# Fitting a nanobody to a helix and an acidic loop of a nuclear transport factor 2 family protein

A surface that mixes carboxylates with nonpolar side chains makes competing demands on a binder. Covering methionine or tryptophan is generally favorable, but stripping water from a neighboring acid is costly unless a hydrogen bond or a positive charge compensates. The site considered here, on a bacterial nuclear transport factor 2 family protein, poses this problem across an acidic loop, a short stretch of strand and one face of a helix.

The target sequence is: MSEALEIGTELVRLCNDGKDHEVVDRFYDEKIVSIEGQGTDEMPARMDGIEAIRGKHAWWYDNNEVHATKATGPFCGHREDQFAVIHEMDTTTKSTGERGQMREVALYTTKNGKIVQEEFLYQTG

The starting binder, a nanobody, is: DVQLVESGGGLVQPGGSLRLSCAASESISSIGLLAWYRQGPGEQRELVAVIYGKSYMKYADSVKGRFTISRDNAKNMVYLLMSNLRPEDTAVYYCNRGRNAPWGQGTQVTVSS

Co-folded model of the target and the binder:
């Protein structure tokens, strides 16, 4: 079993158990790169380092109420160091009260038993 | 609602230093983004510095190497240490938890010879 498949299988299990913080603590490399589909000056599309990502997650939960999540995968391809996951979320944006469903593909790159990059694919604008 | 109150502004000469303070009405330990913004005369409000989580910081290009943002969760404070100040740093400075949260009164920094 490839490193990507092993990490991806456990990531999906933990996410579906509501333990996404454990994914970060166990699998994210200290110097991980996070790439979003779009960003702002306050929350740029690219962020570097595990502490930046913890800050992004805290900000997101502070601004959103999560009703449900589902992770589907992992999906492995020709590279031994990558896997993809479909993440689905049902959330309410606290500042507007708007409830919505979102779905994104997360592409994870692994190295030495850790996730060193996450990239989120979703339609913008 | 977290209230954020800015203080520490004043008149300073070019090349000088100043530390701005931002006092929070309740715990900031769980707030993932805290930032300083500024608005100069006739200008739009712009982001100056951001701290994400405990210690990851980002700065506007115009202040890199001169300004330092920090947070003290035990005291519920956010700081902006400004050094080597220039006339173009003259502005009202605001602390906030993101651009869409309510704004405080700000604190005036004036850099002039």
């Amino acid at each position: 079993m490839s490193e990507a498949l092993e990490i991806g299988t456990e990531l999906v299990r933990l996410c579906n158990d509501g333990k996404d913080h454990e994914v970060v603590d166990r699998f994210y490399d200290e110097k991980i790169v996070s790439i979003e589909g779009q960003g702002t000056d306050e929350m740029p599309a690219r962020m570097d380092g595990i502490e930046a990502i913890r800050g992004k997650h805290a900000w997101w939960y502070d601004n959103n109420e999560v009703h449900a999540t589902k992770a589907t995968g992992p999906f492995c391809g020709h590279r031994e160091d990558q896997f993809a996951v479909i993440h689905e979320m049902d959330t309410t944006t606290k500042s507007t009260g708007e409830r919505g469903q979102m779905r994104e593909v997360a592409l994870y790159t692994t190295k030495n038993g850790k996730i060193v990059q996450e990239e989120f694919l979703y339609q913008t604008g | 609602d977290v209230q954020l109150v800015e203080s520490g502004g004043g008149l300073v000469q070019p090349g000088g230093s100043l530390r701005l303070s931002c006092a929070a009405s309740e715990s900031i330990s769980s707030i993932g983004l805290l930032a300083w913004y500024r608005q100069g005369p006739g200008e739009q409000r712009e982001l100056v510095a951001v701290i994400y989580g405990k210690s990851y910081m980002k700065y506007a290009d115009s202040v890199k190497g001169r300004f330092t943002i920090s947070r003290d969760n035990a005291k519920n404070m956010v700081y902006l240490l400004m050094s080597n100040l220039r006339p173009e740093d003259t502005a009202v400075y605001y602390c906030n938890r993101g651009r869409n949260a309510p704004w405080g009164q700000g604190t005036q920094v004036t850099v002039s010879s």

All structures and binding effects here are computed predictions, and experiments might show something different. Residues are numbered sequentially along each chain, not by an antibody scheme. Each mutant is built from and compared with the best design so far, and its substitutions are carried forward only if they improve on it.

## CDR2 and its neighbors across the site

The first mutant is Gly53Ala/Tyr56Arg/Arg99Asn. In the binder's CDR2, Gly53 grazes target Gly55, and Tyr56 rests on target Met47 and Ala52. In CDR3, Arg99 forms salt bridges with target Asp41 and Glu42. Once these substitutions are in the sequence, predicted affinity is much lower. The mutant cannot be placed on the target with confidence. Losing both charge pairing and aromatic packing could account for this, but the individual effects cannot be separated.

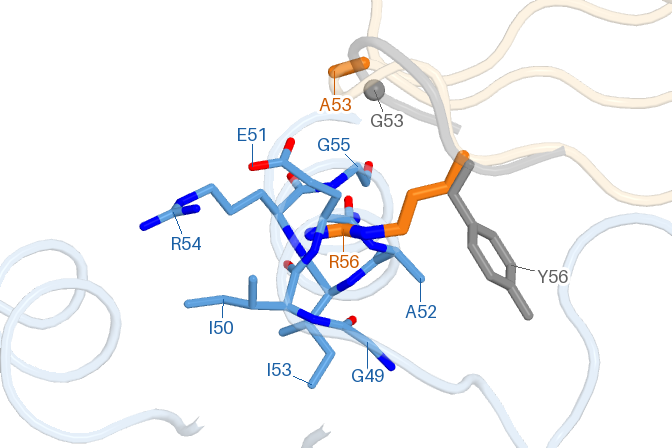
Tyr56Arg and Gly53Ala are laid onto the earlier pose near target Glu51, Ala52 and Gly55, with old side chains gray, new ones orange and target residues blue. In every panel, a dashed line is a polar contact in that particular model; the description keeps to bonds found in a majority of the models.

Leu33Gln/Tyr52Val/Gly53Arg changes Gly53 again, along with Leu33 of CDR1, which lies against target Glu42 and Trp59. It also replaces Tyr52 of CDR2, which hydrogen-bonds to the backbone of target Glu42 and contacts that residue, Met43 and Met47. Given these substitutions, the model expects greatly diminished binding. No reliable bound arrangement emerges, perhaps because nonpolar contact is lost while a long side chain is added beside the helix.

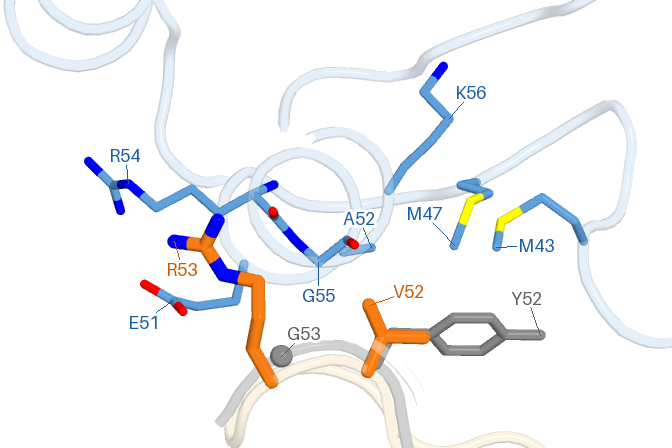
Tyr52Val and Gly53Arg are laid onto the earlier pose beside target Met43, Met47 and Gly55.

Gly32Ala adds a methyl group in CDR1, where the glycine lightly touches target Gly55, Ala58 and Trp59. The predicted outcome is a strongly destabilized complex. The binder's position becomes uncertain. With the surrounding residues as they stand, the methyl may crowd the helix or alter the shape of the loop.

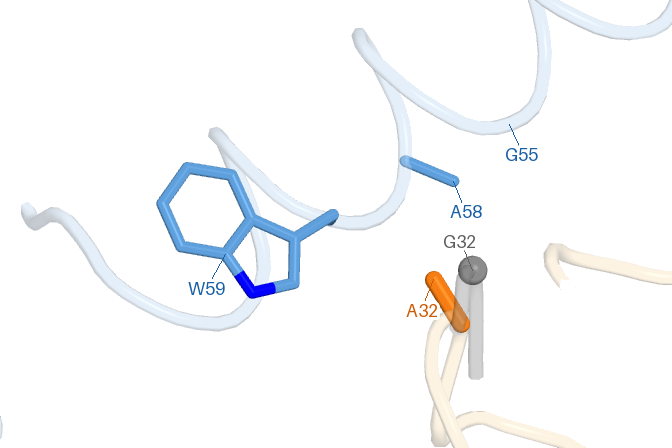
Gly32Ala is shown with target Gly55, Ala58 and Trp59.

Ser55Thr adds a branch to a CDR2 serine that only just reaches target Glu51. With threonine in the sequence, affinity is expected to be lower. No dependable structure shows its contacts. Since the hydroxyl is retained, the added bulk or a changed side-chain orientation is the likelier cause.

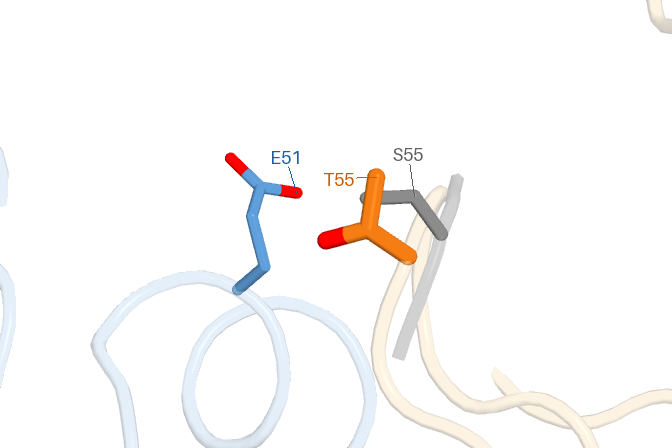
Ser55Thr is shown beside target Glu51.

## Around the acidic loop and the target's tryptophan

Lys58Arg exchanges one cation for another in CDR2, where the lysine makes glancing contact with target Asp41 and Pro44. Given this substitution, the model expects essentially unaltered binding. The arginine hydrogen-bonds to the backbone of Asp41 and rests against Pro44, but these closer contacts bring no clear advantage, and the lysine stays.

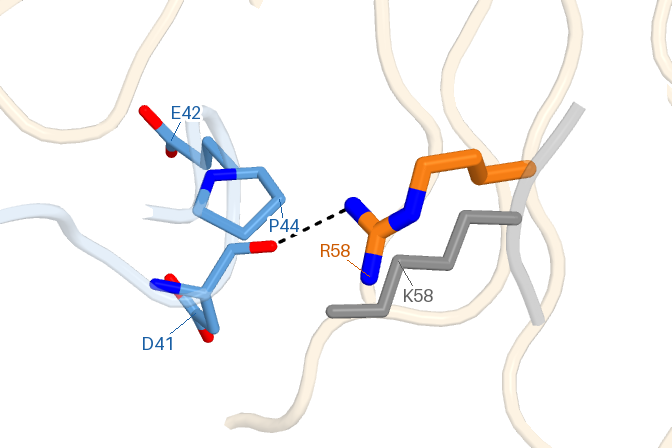
Lys58Arg is shown with target Asp41, Glu42 and Pro44.

Leu33Val shortens the binder side chain that meets target Glu42 and Trp59. Its computed effect is to destabilize the complex severely. The model finds no convincing placement. Valine is still nonpolar, so the result suggests that leucine's reach and shape matter beyond hydrophobicity alone.

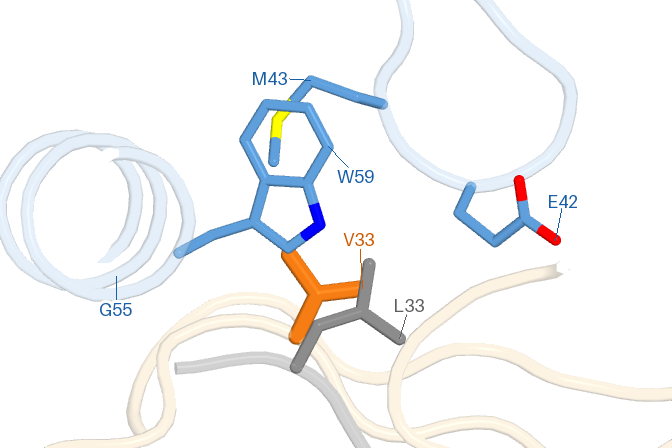
Leu33Val is shown among target Glu42, Met43 and Trp59.

Gly32Asn/Leu33His/Tyr52His puts polar side chains at binder positions that together span the target's helix, Glu42, Met43 and Met47. Once all three are present, predicted affinity falls steeply. The bound geometry is unresolved. Burying polar groups against methionine and tryptophan may be costly, although no single substitution can be blamed.

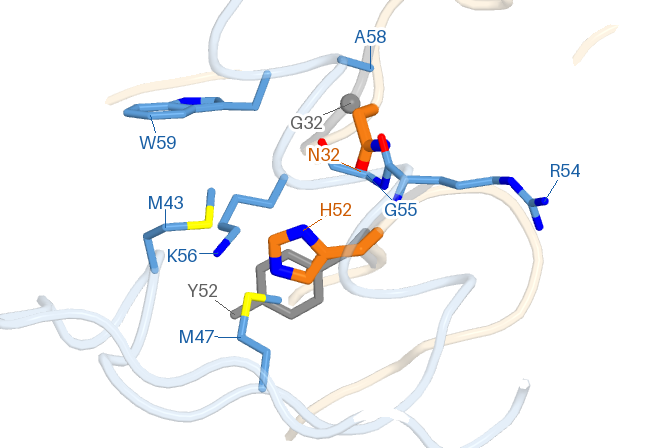
Tyr52His and Gly32Asn are laid onto the earlier pose near target Met43, Met47, Ala58 and Trp59.

Lys58Tyr replaces the binder lysine beside target Asp41 and Pro44 with an aromatic residue. Given tyrosine here, the model expects far weaker binding. It yields no trustworthy complex. Because arginine is tolerated, a flexible, positively charged side chain probably suits this acidic loop better than a neutral ring does.

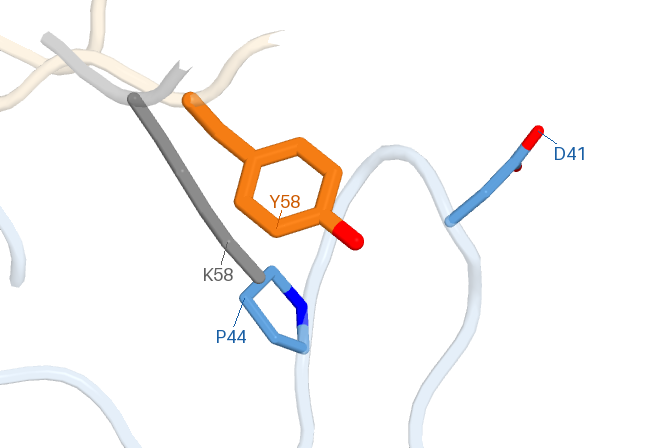
Lys58Tyr is shown beside target Asp41 and Pro44.

## The strand and the start of the helix

Tyr56Phe removes only the hydroxyl from the binder ring that covers target Met47 and Ala52. The modelled outcome is a less stable complex. Phenylalanine keeps the contact with Ala52 but lies against target Glu51 instead of Met47. The hydroxyl may help to orient the ring, although no hydrogen bond to the target is seen that would explain this.

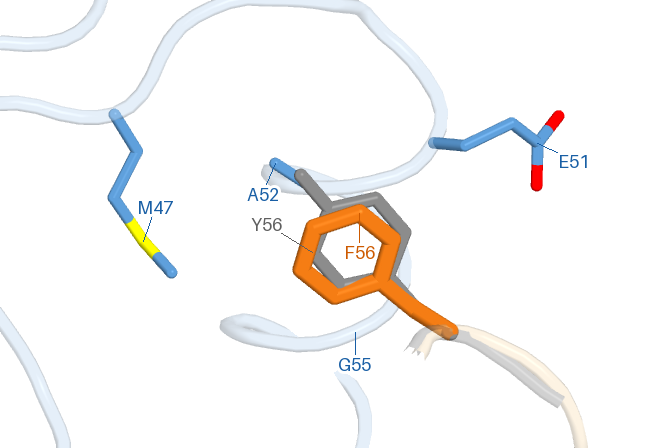
Tyr56Phe is shown near target Met47, Glu51 and Ala52, with the old binder laid onto the new pose.

## CDR3 and the target's carboxylates

Gly98Ser gives a side chain to the glycine between binder Arg97 and Arg99, which itself scarcely contacts target Glu42. Once serine is in place, computed affinity is much lower. No well-defined complex results. Glycine may supply the space or backbone freedom that lets the flanking arginines reach their partners.

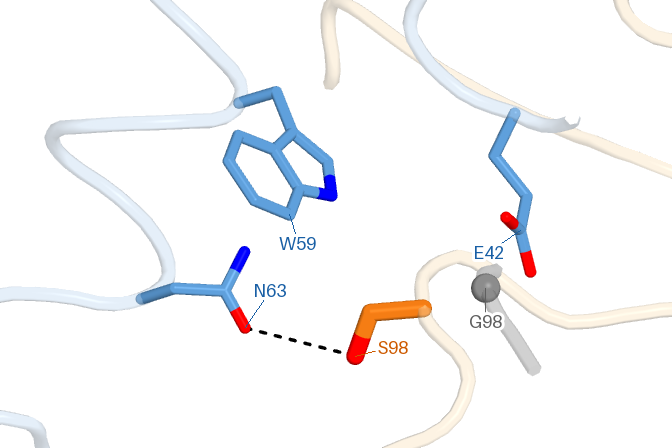
Gly98Ser is shown with target Glu42, Trp59 and Asn63.

Gly32Trp/Arg97Tyr/Gly98Ser combines that serine with a large ring at the glycine facing the helix, and replaces the arginine that forms a salt bridge with target Asp62. Given this combination, the model expects sharply diminished binding. It cannot position the binder reliably. Gly98Ser is already very damaging alone, so the result says little about the other two substitutions.

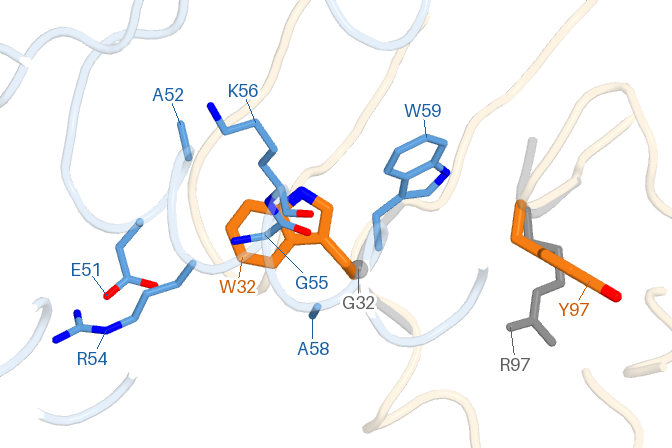
Gly32Trp and Arg97Tyr are laid onto the earlier pose near target Gly55, Ala58 and Trp59.

Arg99Val replaces the binder arginine that pairs with target Asp41 and Glu42 and also hydrogen-bonds to Glu42 through its own backbone. The substitution is predicted to destabilize the complex greatly. No credible binding mode remains. A short, neutral side chain cannot offset the loop's negative charge, which is the probable reason.

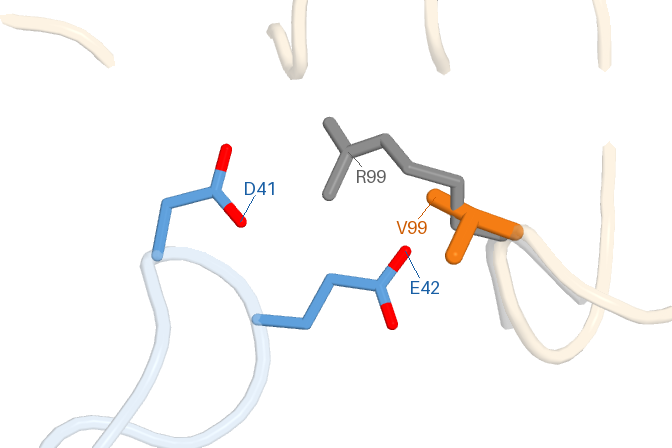
Arg99Val is laid onto the earlier pose beside target Asp41 and Glu42.

## CDR1 and CDR2 along the helix

Ser30Gly/Gly32Ala/Tyr52Leu is made from the starting sequence, still the best design so far. Binder Ser30 brushes target Ala58, Gly32 sits loosely against the helix, and Tyr52 engages target Glu42, Met43 and Met47. Once these substitutions are in the sequence, predicted affinity is much higher, and all three are carried forward.

Ala32 now fits against target Ala58 and Trp59, and its backbone hydrogen-bonds to target Asp62, which Gly30 just reaches. Leu52 gives up the tyrosine's hydrogen bond and lies against target Met43 and Gly55. Elsewhere, binder Leu33 gains contact with Met43, while Lys58 hydrogen-bonds to the backbone of target Asp41 and rests on Pro44. Since Gly32Ala alone is strongly unfavorable, its effect evidently depends on one or both accompanying changes. A smaller residue at position 52 or a more flexible CDR1 may let the binder settle against the helix with room for the methyl, but the gain belongs to the combination.

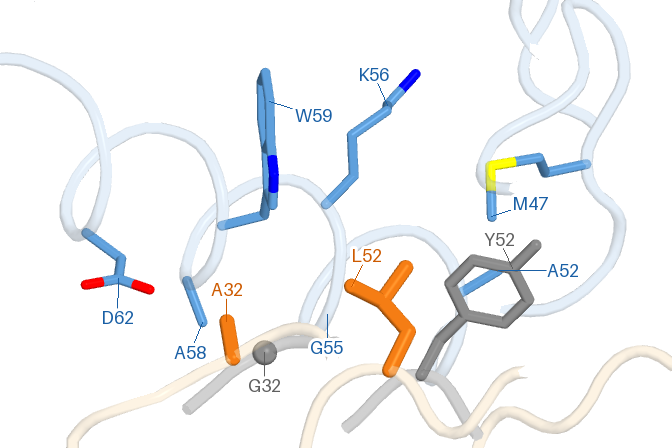
Tyr52Leu and Gly32Ala are shown with target Gly55, Ala58, Trp59 and Asp62.

Gly53Asn, made in this new background, enlarges the CDR2 residue that skims target Gly55. Given asparagine here, the model expects diminished binding. The new residue makes only marginal contact with target Arg54, Gly55 and Ala58, probably too little to repay the loss of glycine's flexibility or the partial dehydration of an amide.

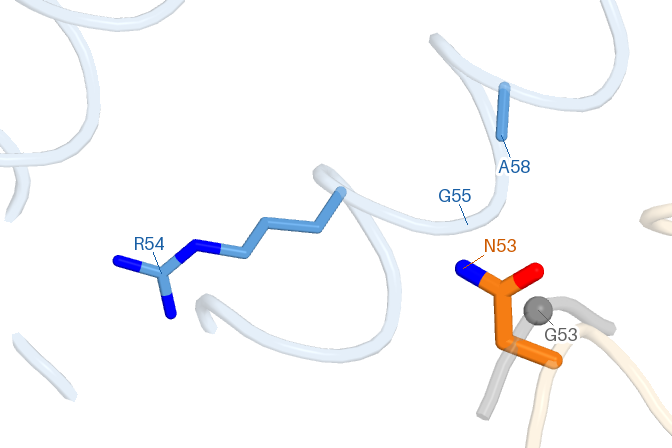
Gly53Asn is shown beside target Arg54, Gly55 and Ala58.

## Between the helix and the acidic loop

Leu33His/Leu52Phe/Lys58Ala changes binder Leu33, which contacts target Glu42, Met43 and Trp59, and Leu52, which contacts target Met43 and Gly55. It also truncates the lysine that reaches Asp41 and Pro44. The computed outcome is a far less stable complex. No clear pose is found. Added polarity, a bulkier ring and a lost charge could each contribute.

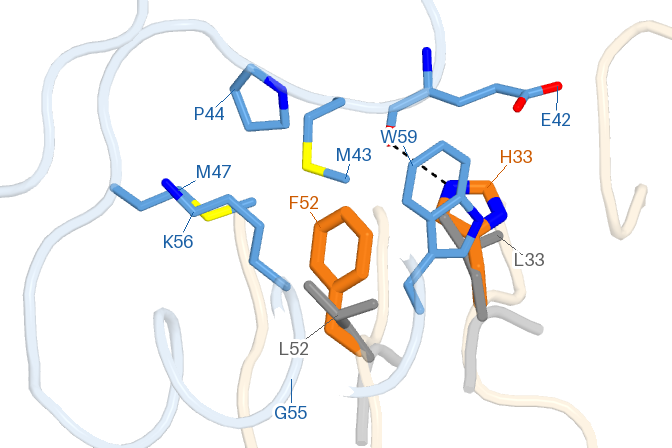
Leu52Phe and Leu33His are shown among target Glu42, Met43, Gly55 and Trp59.

Gly30Ser/Leu33Tyr/Arg97Ser restores serine where the binder's glycine grazes target Asp62, enlarges the leucine against Glu42, Met43 and Trp59, and replaces the arginine paired with Asp62. With these in the sequence, affinity is predicted to be far lower. The binder adopts a different pose, with Tyr33 against target Glu51 and Ala52, Ser30 just reaching target Pro44, and Ser97 grazing target Asp48. Crowding at position 33 and loss of the salt bridge may together disfavor the original arrangement.

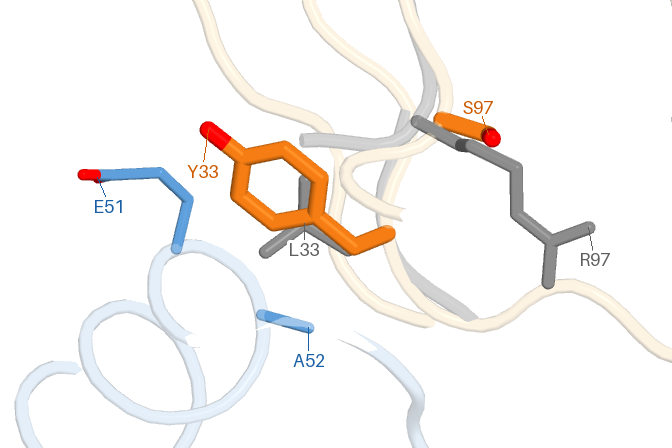
Leu33Tyr and Arg97Ser are shown with target Glu51 and Ala52, the old binder being laid onto the new pose.

Lys58Arg is now made in the design carrying Ser30Gly/Gly32Ala/Tyr52Leu, where the lysine already hydrogen-bonds to the backbone of target Asp41 and lies against Pro44. Given arginine here, the model expects improved binding, and the substitution is kept. Arginine makes the same contacts, so these do not explain the gain. Its broad, flat guanidinium group may fit the loop better in this setting, whereas the same exchange makes little difference in the starting design.

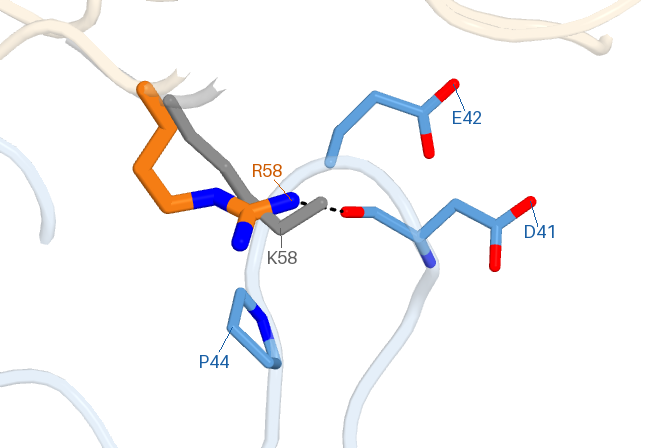
Lys58Arg is shown against target Asp41, Glu42 and Pro44.

## The interface as a whole

The best design overall carries Ser30Gly/Gly32Ala/Tyr52Leu/Lys58Arg. It is predicted to bind far better than the starting nanobody, and its interface is modelled with confidence.

Its sequence is: DVQLVESGGGLVQPGGSLRLSCAASESISGIALLAWYRQGPGEQRELVAVILGKSYMRYADSVKGRFTISRDNAKNMVYLLMSNLRPEDTAVYYCNRGRNAPWGQGTQVTVSS

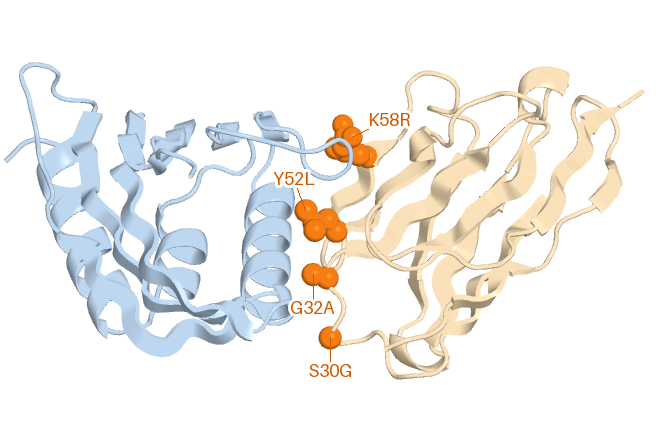
The whole complex is shown with the target pale blue, the binder pale orange and the side chains that differ from the start as orange spheres.

The predictions favor long, positively charged side chains facing the target's acids. Binder Arg97 pairs with target Asp62, Arg99 pairs with Asp41, and Arg58 engages the Asp41 backbone and Pro44. Target Glu42 is held by hydrogen bonds from framework Tyr37 and the backbone of Arg99, with binder Leu33, Leu47 and Val50 around it.

Between these polar anchors, the favored side chains are nonpolar and modest in size. Binder Leu33 and Leu52 cover target Met43 and the adjoining helix, while Ala32 meets target Ala58, Trp59 and Asp62. That alanine is favored only in the designs that also carry Gly30 and Leu52. Toward the strand, the predictions prefer binder Tyr56 over target Met47, Glu51 and Ala52, with binder Ser55 hydrogen-bonded to Glu51.

The same predictions argue against shortening Leu33, removing the charge of Arg99, placing tyrosine at position 58, branching Ser55 or taking the hydroxyl from Tyr56. They also favor keeping binder Gly53 and Gly98, whose slight contact with the target does not make them free to change.